Reading a nanobody interface on a SKP1-type protein

The surface this nanobody covers is almost entirely helical, with leucines, isoleucines and valines lying among polar and charged side chains. It belongs to a SKP1 component POZ domain-containing protein from Lotus japonicus. All the structures and outcomes here are computed, so every change in binding is a prediction and none is a measurement.

Here is the target: MASPSLSKEMKAVEIFIDDDDKAFIIPLPEVSSQDLVKIIEYCKQRRTAANAKDFDAEFAKALNNKELLSLIAAANYLNMADLLDLLSQCIVDRV

And here is the starting nanobody: QVQLVESGGGLVRPGGSLRLSCAASGSIVDFVIMGWYRQAPGKQRELVARIVFENHTDYADSVKGRFTISRDNAKNAVYLQMNSLKPEDTAVYYCNAIGSDVSGEEYWGQGTQVTVSS

Structure prediction before any mutation:
């Protein structure tokens, strides 16, 4: 007997709340919670960084290849073009 | 193992067009990033165009507006449409891909010659 469908609709929502320390975590089947947490922290910290370019470099440098590829998939799903550029260049440079 | 196979190179006059193709032989690997690099004699290999998944593209300044990278996921192939070719575009063109495997494995093709000559 087939299991009941888990087809309860979940909206894929990009949530970056200005001036709010709270992070909304909405289930995104295409994005792991680990990746979503990293993306939220990236967005929050980048907004207040003294030098966005230096921040981007340190963020990407701290990721291993598995984390990079996972975040690339997440950034692509969320249509985050600038983050996708950053991460894509990083993995390409590592060979 | 996966091998990338380029085709479509050749001799063309300035102002002409060529379309390069690259397909993975025996591939069951999902490619995250595919791209084209070129190397002219006496020069270092340089990026020409890159596509991440299906839509996110990046081009060298020297080819913007003339070259278009595109991808066909059903055929696991990447293409480079090269228009308004110049003698400076003469090089060996290499297909490159990065897989979604654990280590992010990089694959290179053998190269295809493009010669733009009067």
């Amino acid at each position: 007997m087939a299991s009941p469908s888990l087809s309860k609709e979940m909206k894929a929502v990009e949530i970056f709340i200005d001036d709010d320390d709270k992070a909304f975590i909405i289930p995104l089947p295409e994005v792991s919670s680990q990746d979503l947490v990293k993306i939220i922290e990236y967005c929050k910290q980048r907004r207040t960084a003294a030098n966005a370019k230096d921040f981007d470099a340190e963020f990407a440098k701290a990721l291993n290849n598995k984390e990079l590829l996972s975040l690339i998939a997440a950034a692509n799903y969320l249509n985050m073009a600038d983050l996708l550029d950053l991460l894509s260049q990083c993995i390409v440079d590592r060979v | 193992q996966v091998q990338l196979v380029e085709s479509g190179g050749g001799l063309v006059r300035p102002g002409g067009s060529l379309r390069l193709s690259c397909a993975a032989s025996g591939s069951i690997v999902d490619f995250v990033i595919m791209g084209w690099y070129r190397q002219a004699p006496g020069k270092q290999r340089e990026l020409v165009a890159r596509i991440v998944f299906e839509n996110h593209t990046d081009y060298a300044d020297s080819v913007k507006g003339r070259f278009t990278i595109s991808r066909d996921n059903a055929k696991n192939a990447v293409y480079l449409q090269m228009n308004s070719l110049k003698p400076e575009d003469t090089a060996v063109y290499y297909c490159n891909a990065i897989g979604s495997d654990v280590s992010g494995e990089e694959y290179w093709g053998q190269g295809t010659q493009v010669t733009v000559s009067s």

Numbering runs sequentially along each chain, with no antibody scheme. At the start, the binder's CDR1 sets Val32 against the target's Leu69 and Ile33 against its Ser88. In CDR2, Val52, Phe53 and His56 cover parts of the target between Ile72 and Asp85, while Arg50 hydrogen-bonds to the target's Gln89. CDR3 rests Ile98 on the target's Ile91 and Val92, and the backbone of Ser103 bonds to the target's Asn65. Each round mutates the running best and is compared with it.

We begin with Asp58Asn, which makes for a far better predicted binder. The old CDR2 aspartate has no lasting contact, whereas asparagine hydrogen-bonds to the target's Asp85. The likely reason is that we have removed a negative charge near another negative charge and supplied a hydrogen-bond donor of similar size. Although the binder's Val32 loses touch with the target's Leu69, this becomes the running best.

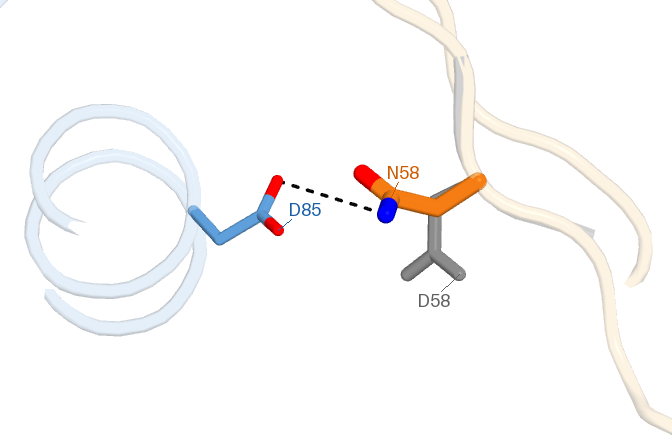
Asp58Asn beside the target's Asp85, with the old side chain in gray, the new one in orange and target residues in blue. Each close-up shows one of several predicted models, with close polar atoms joined by dashes; only those that persist from model to model count as bonds in the text.

In round two, Phe53Tyr probably leaves recognition of the target intact, according to the model. Either ring lies against the target's Ile72, Ala73 and Asn76, and the added hydroxyl finds no new partner. We keep phenylalanine.

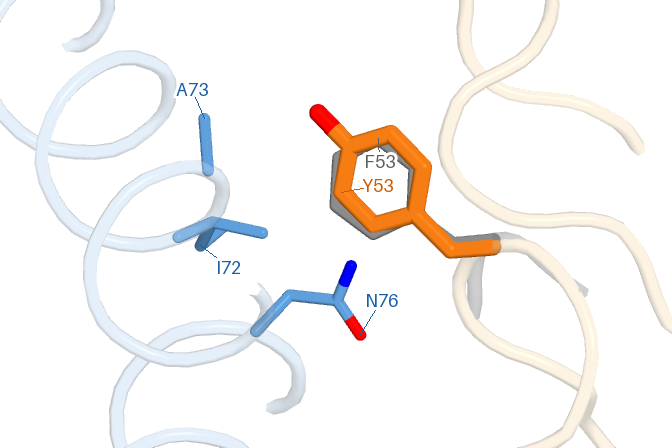
Phe53Tyr with the target's Ile72, Ala73 and Asn76.

The His56Tyr variant comes next, and is predicted to bind far worse. Histidine sits on the target's Ala81 and Leu84 and hydrogen-bonds to its Asp85. Tyrosine keeps the packing but bonds to the target's Asn79 instead, and the binder's Asn58 also lets go of Asp85. The longer side chain may simply fit this corner poorly, so histidine stays.

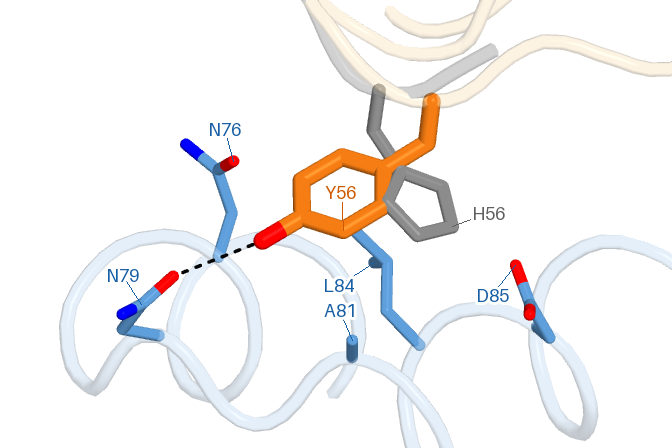
His56Tyr with the target's Asn76, Asn79, Ala81, Leu84 and Asp85.

Where Phe53Gly is made, in round four, predicted affinity slips. The ring covered the target's Ile72, Ala73 and Asn76, and glycine only grazes Asn76. A new contact between the binder's Val102 and the target's Lys66 apparently cannot make up for the uncovered surface. We leave this mutation behind.

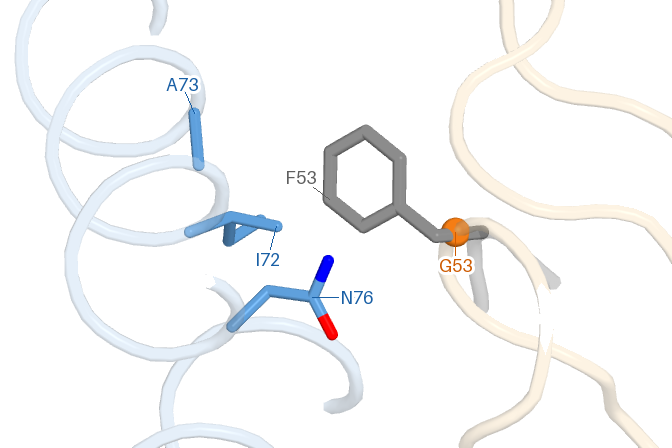
Phe53Gly with the target's Ile72, Ala73 and Asn76.

Round five tries Ile33Ser, a variant to drop, since it is expected to bind far worse. In the running best, this CDR1 isoleucine presses against the target's Ser88 and Val92. With serine, the model cannot place the nanobody reliably, so we have no new contacts to read. Plausibly a small polar group cannot stand in for that hydrophobic bulk.

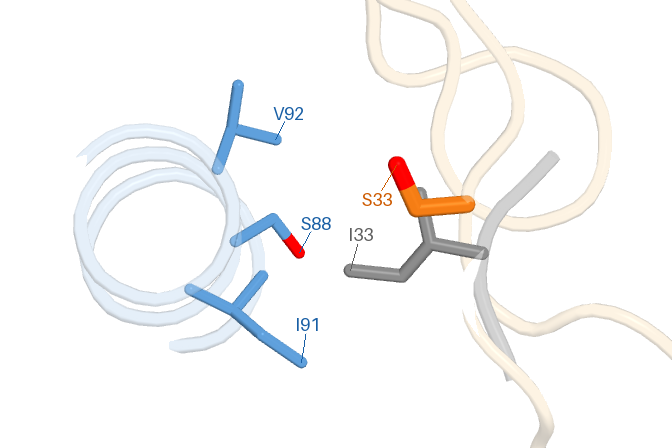
Ile33Ser with the target's Ser88, Ile91 and Val92.

At the same position, Ile33Thr makes for a far worse predicted binder. Threonine branches as isoleucine does, but it is shorter and carries a hydroxyl, and again no trustworthy arrangement emerges. Branching alone seems insufficient against the target's Ser88 and Val92. We retain isoleucine.

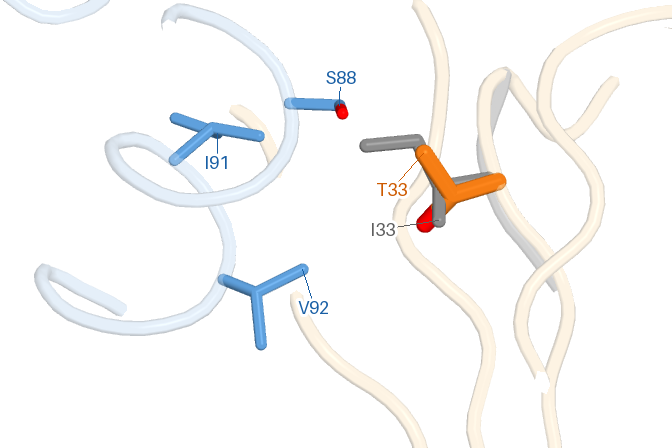
Ile33Thr with the target's Ser88, Ile91 and Val92.

Round seven brings His56Gln, which the model says probably impairs recognition of the target. Glutamine still lies on the target's Ala81 and Leu84, but trades the hydrogen bond with Asp85 for one with the backbone of Ala81. The binder's Asn55 also gains a bond to the target's Asn76. New hydrogen bonds need not repay an old one, and I would infer that histidine's compact ring is especially well placed here. It stays.

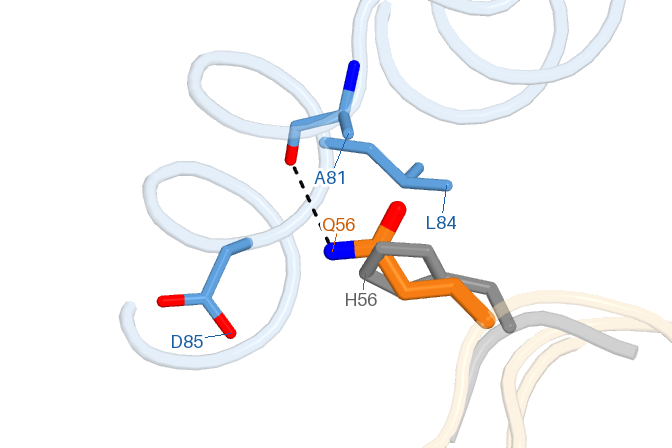
His56Gln with the target's Ala81, Leu84 and Asp85.

Moving to CDR3, the Val102Ile variant probably binds about equally well. Valine only brushes the target's Asn65, Lys66 and Leu69, and isoleucine does the same. The extra carbon seems to find nothing to fill, and the running best is unchanged.

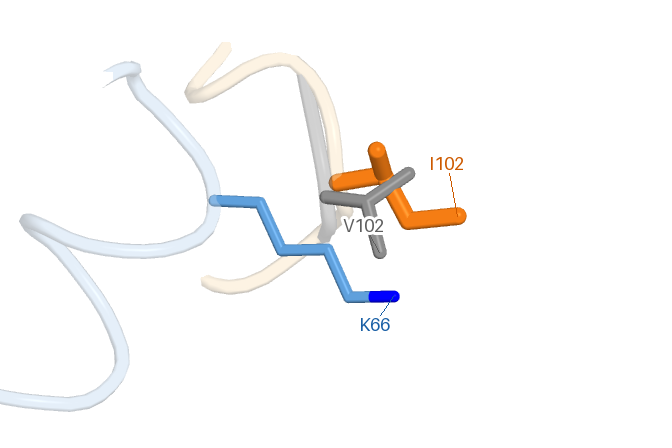
Val102Ile near the target's Lys66.

With Glu106Ile, in round nine, predicted affinity falls sharply. Both side chains touch the target's Val95, so you might have expected the hydrophobic one to suit it. Elsewhere, the binder's Ile33 loses the target's Val92 and its Ile98 loses Val95, while its Tyr37 and Arg50 pick up the target's Val92 and Ser88, respectively. That suggests a shifted fit, though the contacts do not explain the size of the loss. Glutamate remains.

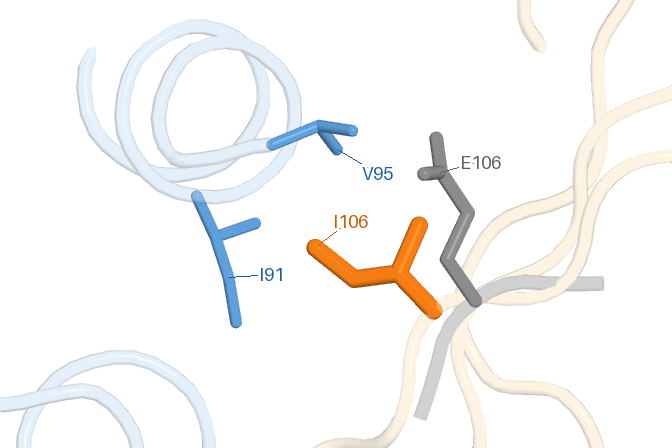
Glu106Ile with the target's Ile91 and Val95.

Round ten is Arg50Glu, and we drop it, because it is predicted to bind far worse. Arginine hydrogen-bonds to the target's Gln89 and lies along its Val92. With glutamate, the model finds no dependable way to seat the binder. Shorter reach, lost donors and a negative charge on a face that includes the target's Asp85 could all contribute.

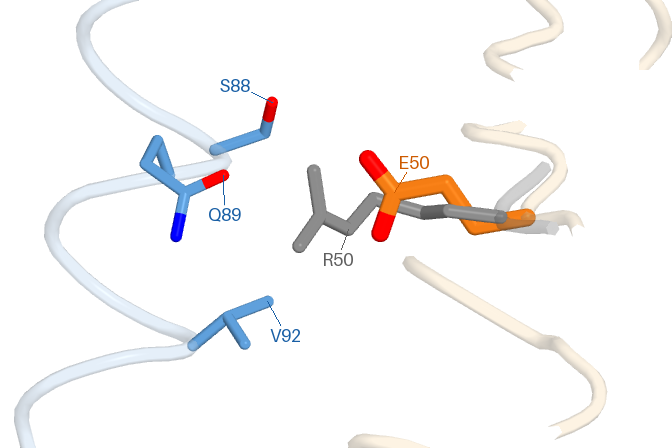
Arg50Glu with the target's Ser88, Gln89 and Val92.

In round eleven, Ile98Phe makes for a far worse binder in the prediction. Phenylalanine touches the same target residues as isoleucine, Ile91, Val92 and Val95, but the binder's Ser103 loses its backbone bond to the target's Asn65. Perhaps the broad ring displaces CDR3, which would mean shape matters here as well as hydrophobicity. We stay with isoleucine.

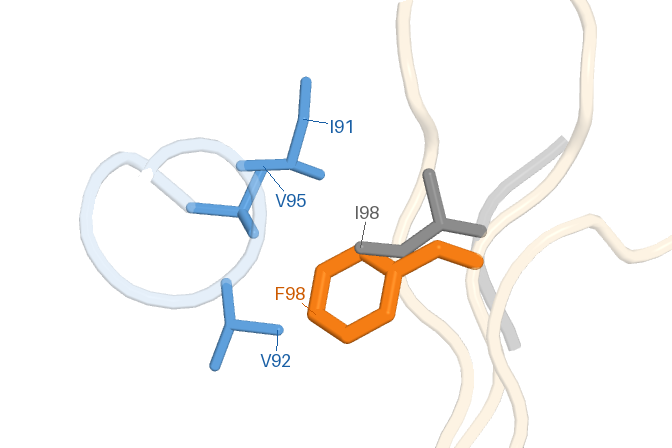
Ile98Phe with the target's Ile91, Val92 and Val95.

Now we have Phe53Leu + Val102Glu, which according to the model probably enhances recognition of the target. Leucine keeps the target's Ile72 and Asn76 but gives up Ala73. Glutamate, where valine hardly made contact, lies against the target's Lys66 and forms a salt bridge with it. The binder's Val32 regains the target's Leu69 and its Val52 reaches Ser88, while its Ile98 loses the target's Ile91. This round cannot divide the credit, and both mutations enter the running best.

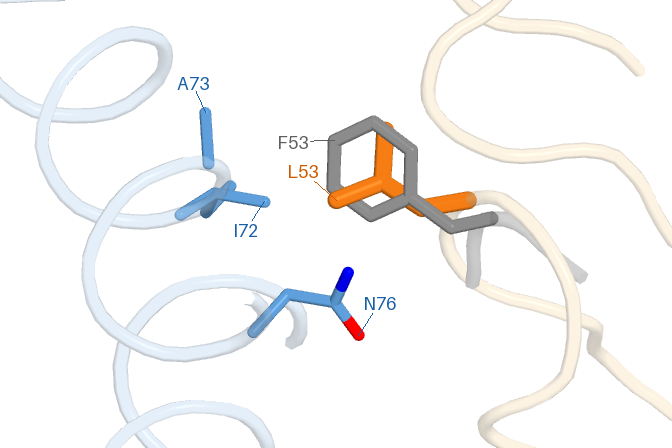
Phe53Leu with the target's Ile72, Ala73 and Asn76.

The Asp101Asn + Ser103Ala variant of round thirteen probably binds about as well as the running best. Aspartate only skims the target's Leu69, and asparagine has no persistent contact. Alanine keeps serine's bond to the target's Asn65, as it can, since that bond uses the binder's backbone. Neither mutation is carried forward.

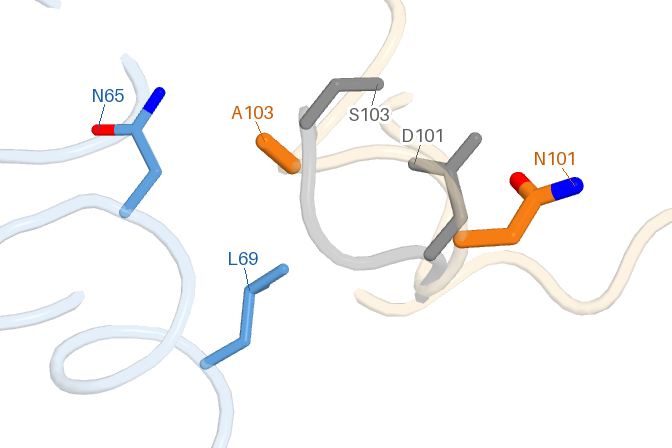
Asp101Asn + Ser103Ala with the target's Asn65 and Leu69.

Where Glu102Ser is made, in round fourteen, predicted affinity is preserved. The salt bridge to the target's Lys66 disappears and serine makes no steady contact, while the binder's Ile98 recovers the target's Ile91. So the salt bridge looks dispensable. That hints that Leu53 drove the earlier gain, although it was never tried alone. With no advantage to serine, glutamate stays.

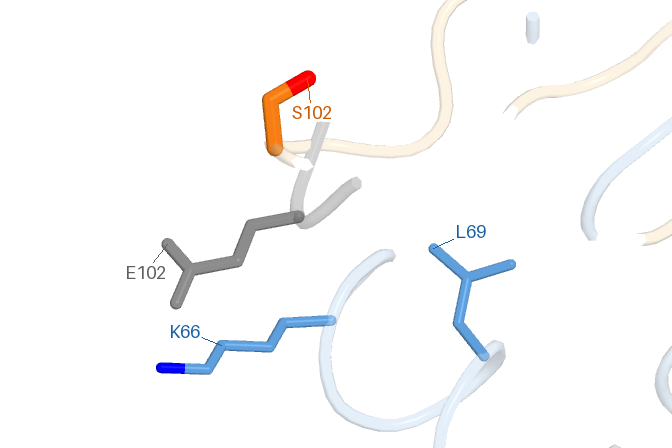
Glu102Ser with the target's Lys66 and Leu69.

Round fifteen pairs His56Tyr + Ser103Phe, a variant we discard because it is expected to bind far worse. This time tyrosine keeps the hydrogen bond to the target's Asp85 and lies on Ala81, Leu84 and Asp85. Phenylalanine keeps the backbone bond to the target's Asn65, but the binder's Val52 loses the target's Ser88. These contacts hardly explain the result. Tyrosine is a suspect, given round three, though phenylalanine may share the blame. A bond to Asp85 is evidently no guarantee.

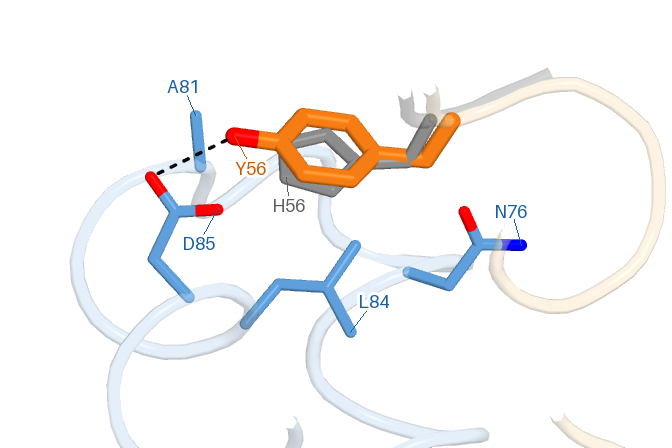
His56Tyr with the target's Asn76, Ala81, Leu84 and Asp85.

In round sixteen, Gly104Leu makes for a better predicted binder. Glycine barely reaches the target's Leu69 and Val95, whereas leucine nestles against its Asn65, Leu69, Ile91 and Arg94. It probably fills a vacant, partly hydrophobic space. The neighbors adjust too: the binder's Val32 and Ile33 gain the target's Ile91, and its Val52 moves from Leu84 to Ile72. Its Arg50 loses the target's Val92, and its Leu53 loses Ile72. This becomes the running best.

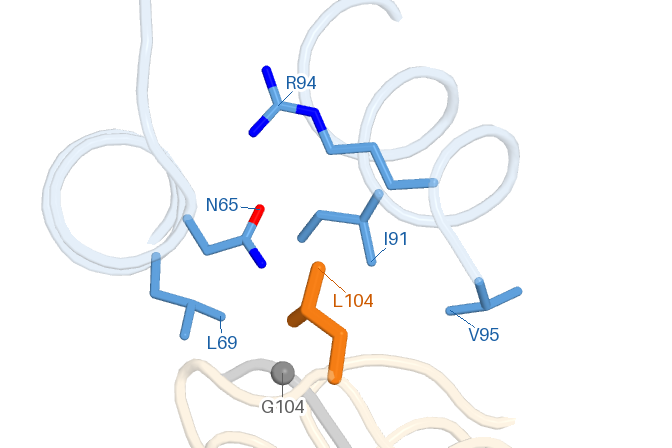
Gly104Leu with the target's Asn65, Leu69, Ile91, Arg94 and Val95.

On this new background, Glu102Ser probably leaves recognition of the target intact, by the model's account. Glutamate now rests on the target's Asn65 and bonds to it through the binder's backbone. Serine loses the packing but keeps the bond, which fits a position where the side chain matters little. The running best stands.

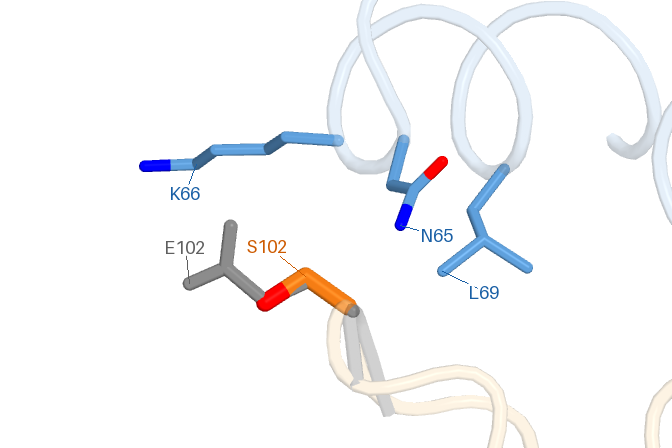
Glu102Ser with the target's Asn65, Lys66 and Leu69.

The best design overall therefore carries Phe53Leu + Asp58Asn + Val102Glu + Gly104Leu. It is predicted to bind far better than the start, with a confidently modelled interface.

Here is its sequence: QVQLVESGGGLVRPGGSLRLSCAASGSIVDFVIMGWYRQAPGKQRELVARIVLENHTNYADSVKGRFTISRDNAKNAVYLQMNSLKPEDTAVYYCNAIGSDESLEEYWGQGTQVTVSS

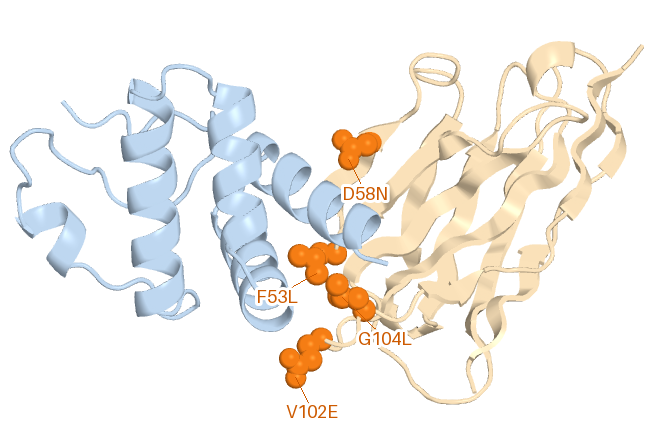
The whole final complex, with the target in pale blue, the binder in pale orange and the side chains that differ from the start as orange spheres.

So what does this target want? Over its Leu69, Ile91, Val92 and Val95, the predictions favor aliphatic side chains of the appropriate size: isoleucine at binder positions 33 and 98, and leucine at 104. For the target's Asp85 they favor histidine at 56 and asparagine at 58, and for its Gln89, arginine at 50. Binder position 53 appears to need some bulk near the target's Asn76, with leucine in the best design, and position 106 does better with glutamate than isoleucine. Position 102 looks permissive.

The predictions argue against a negative charge at binder positions 50 or 58, small polar residues at 33, glycine at 53, phenylalanine at 98, and tyrosine or glutamine at 56. They favor filling the space by the target's Leu69 and Ile91 while keeping well-placed hydrogen-bond donors facing its Asp85 and Gln89.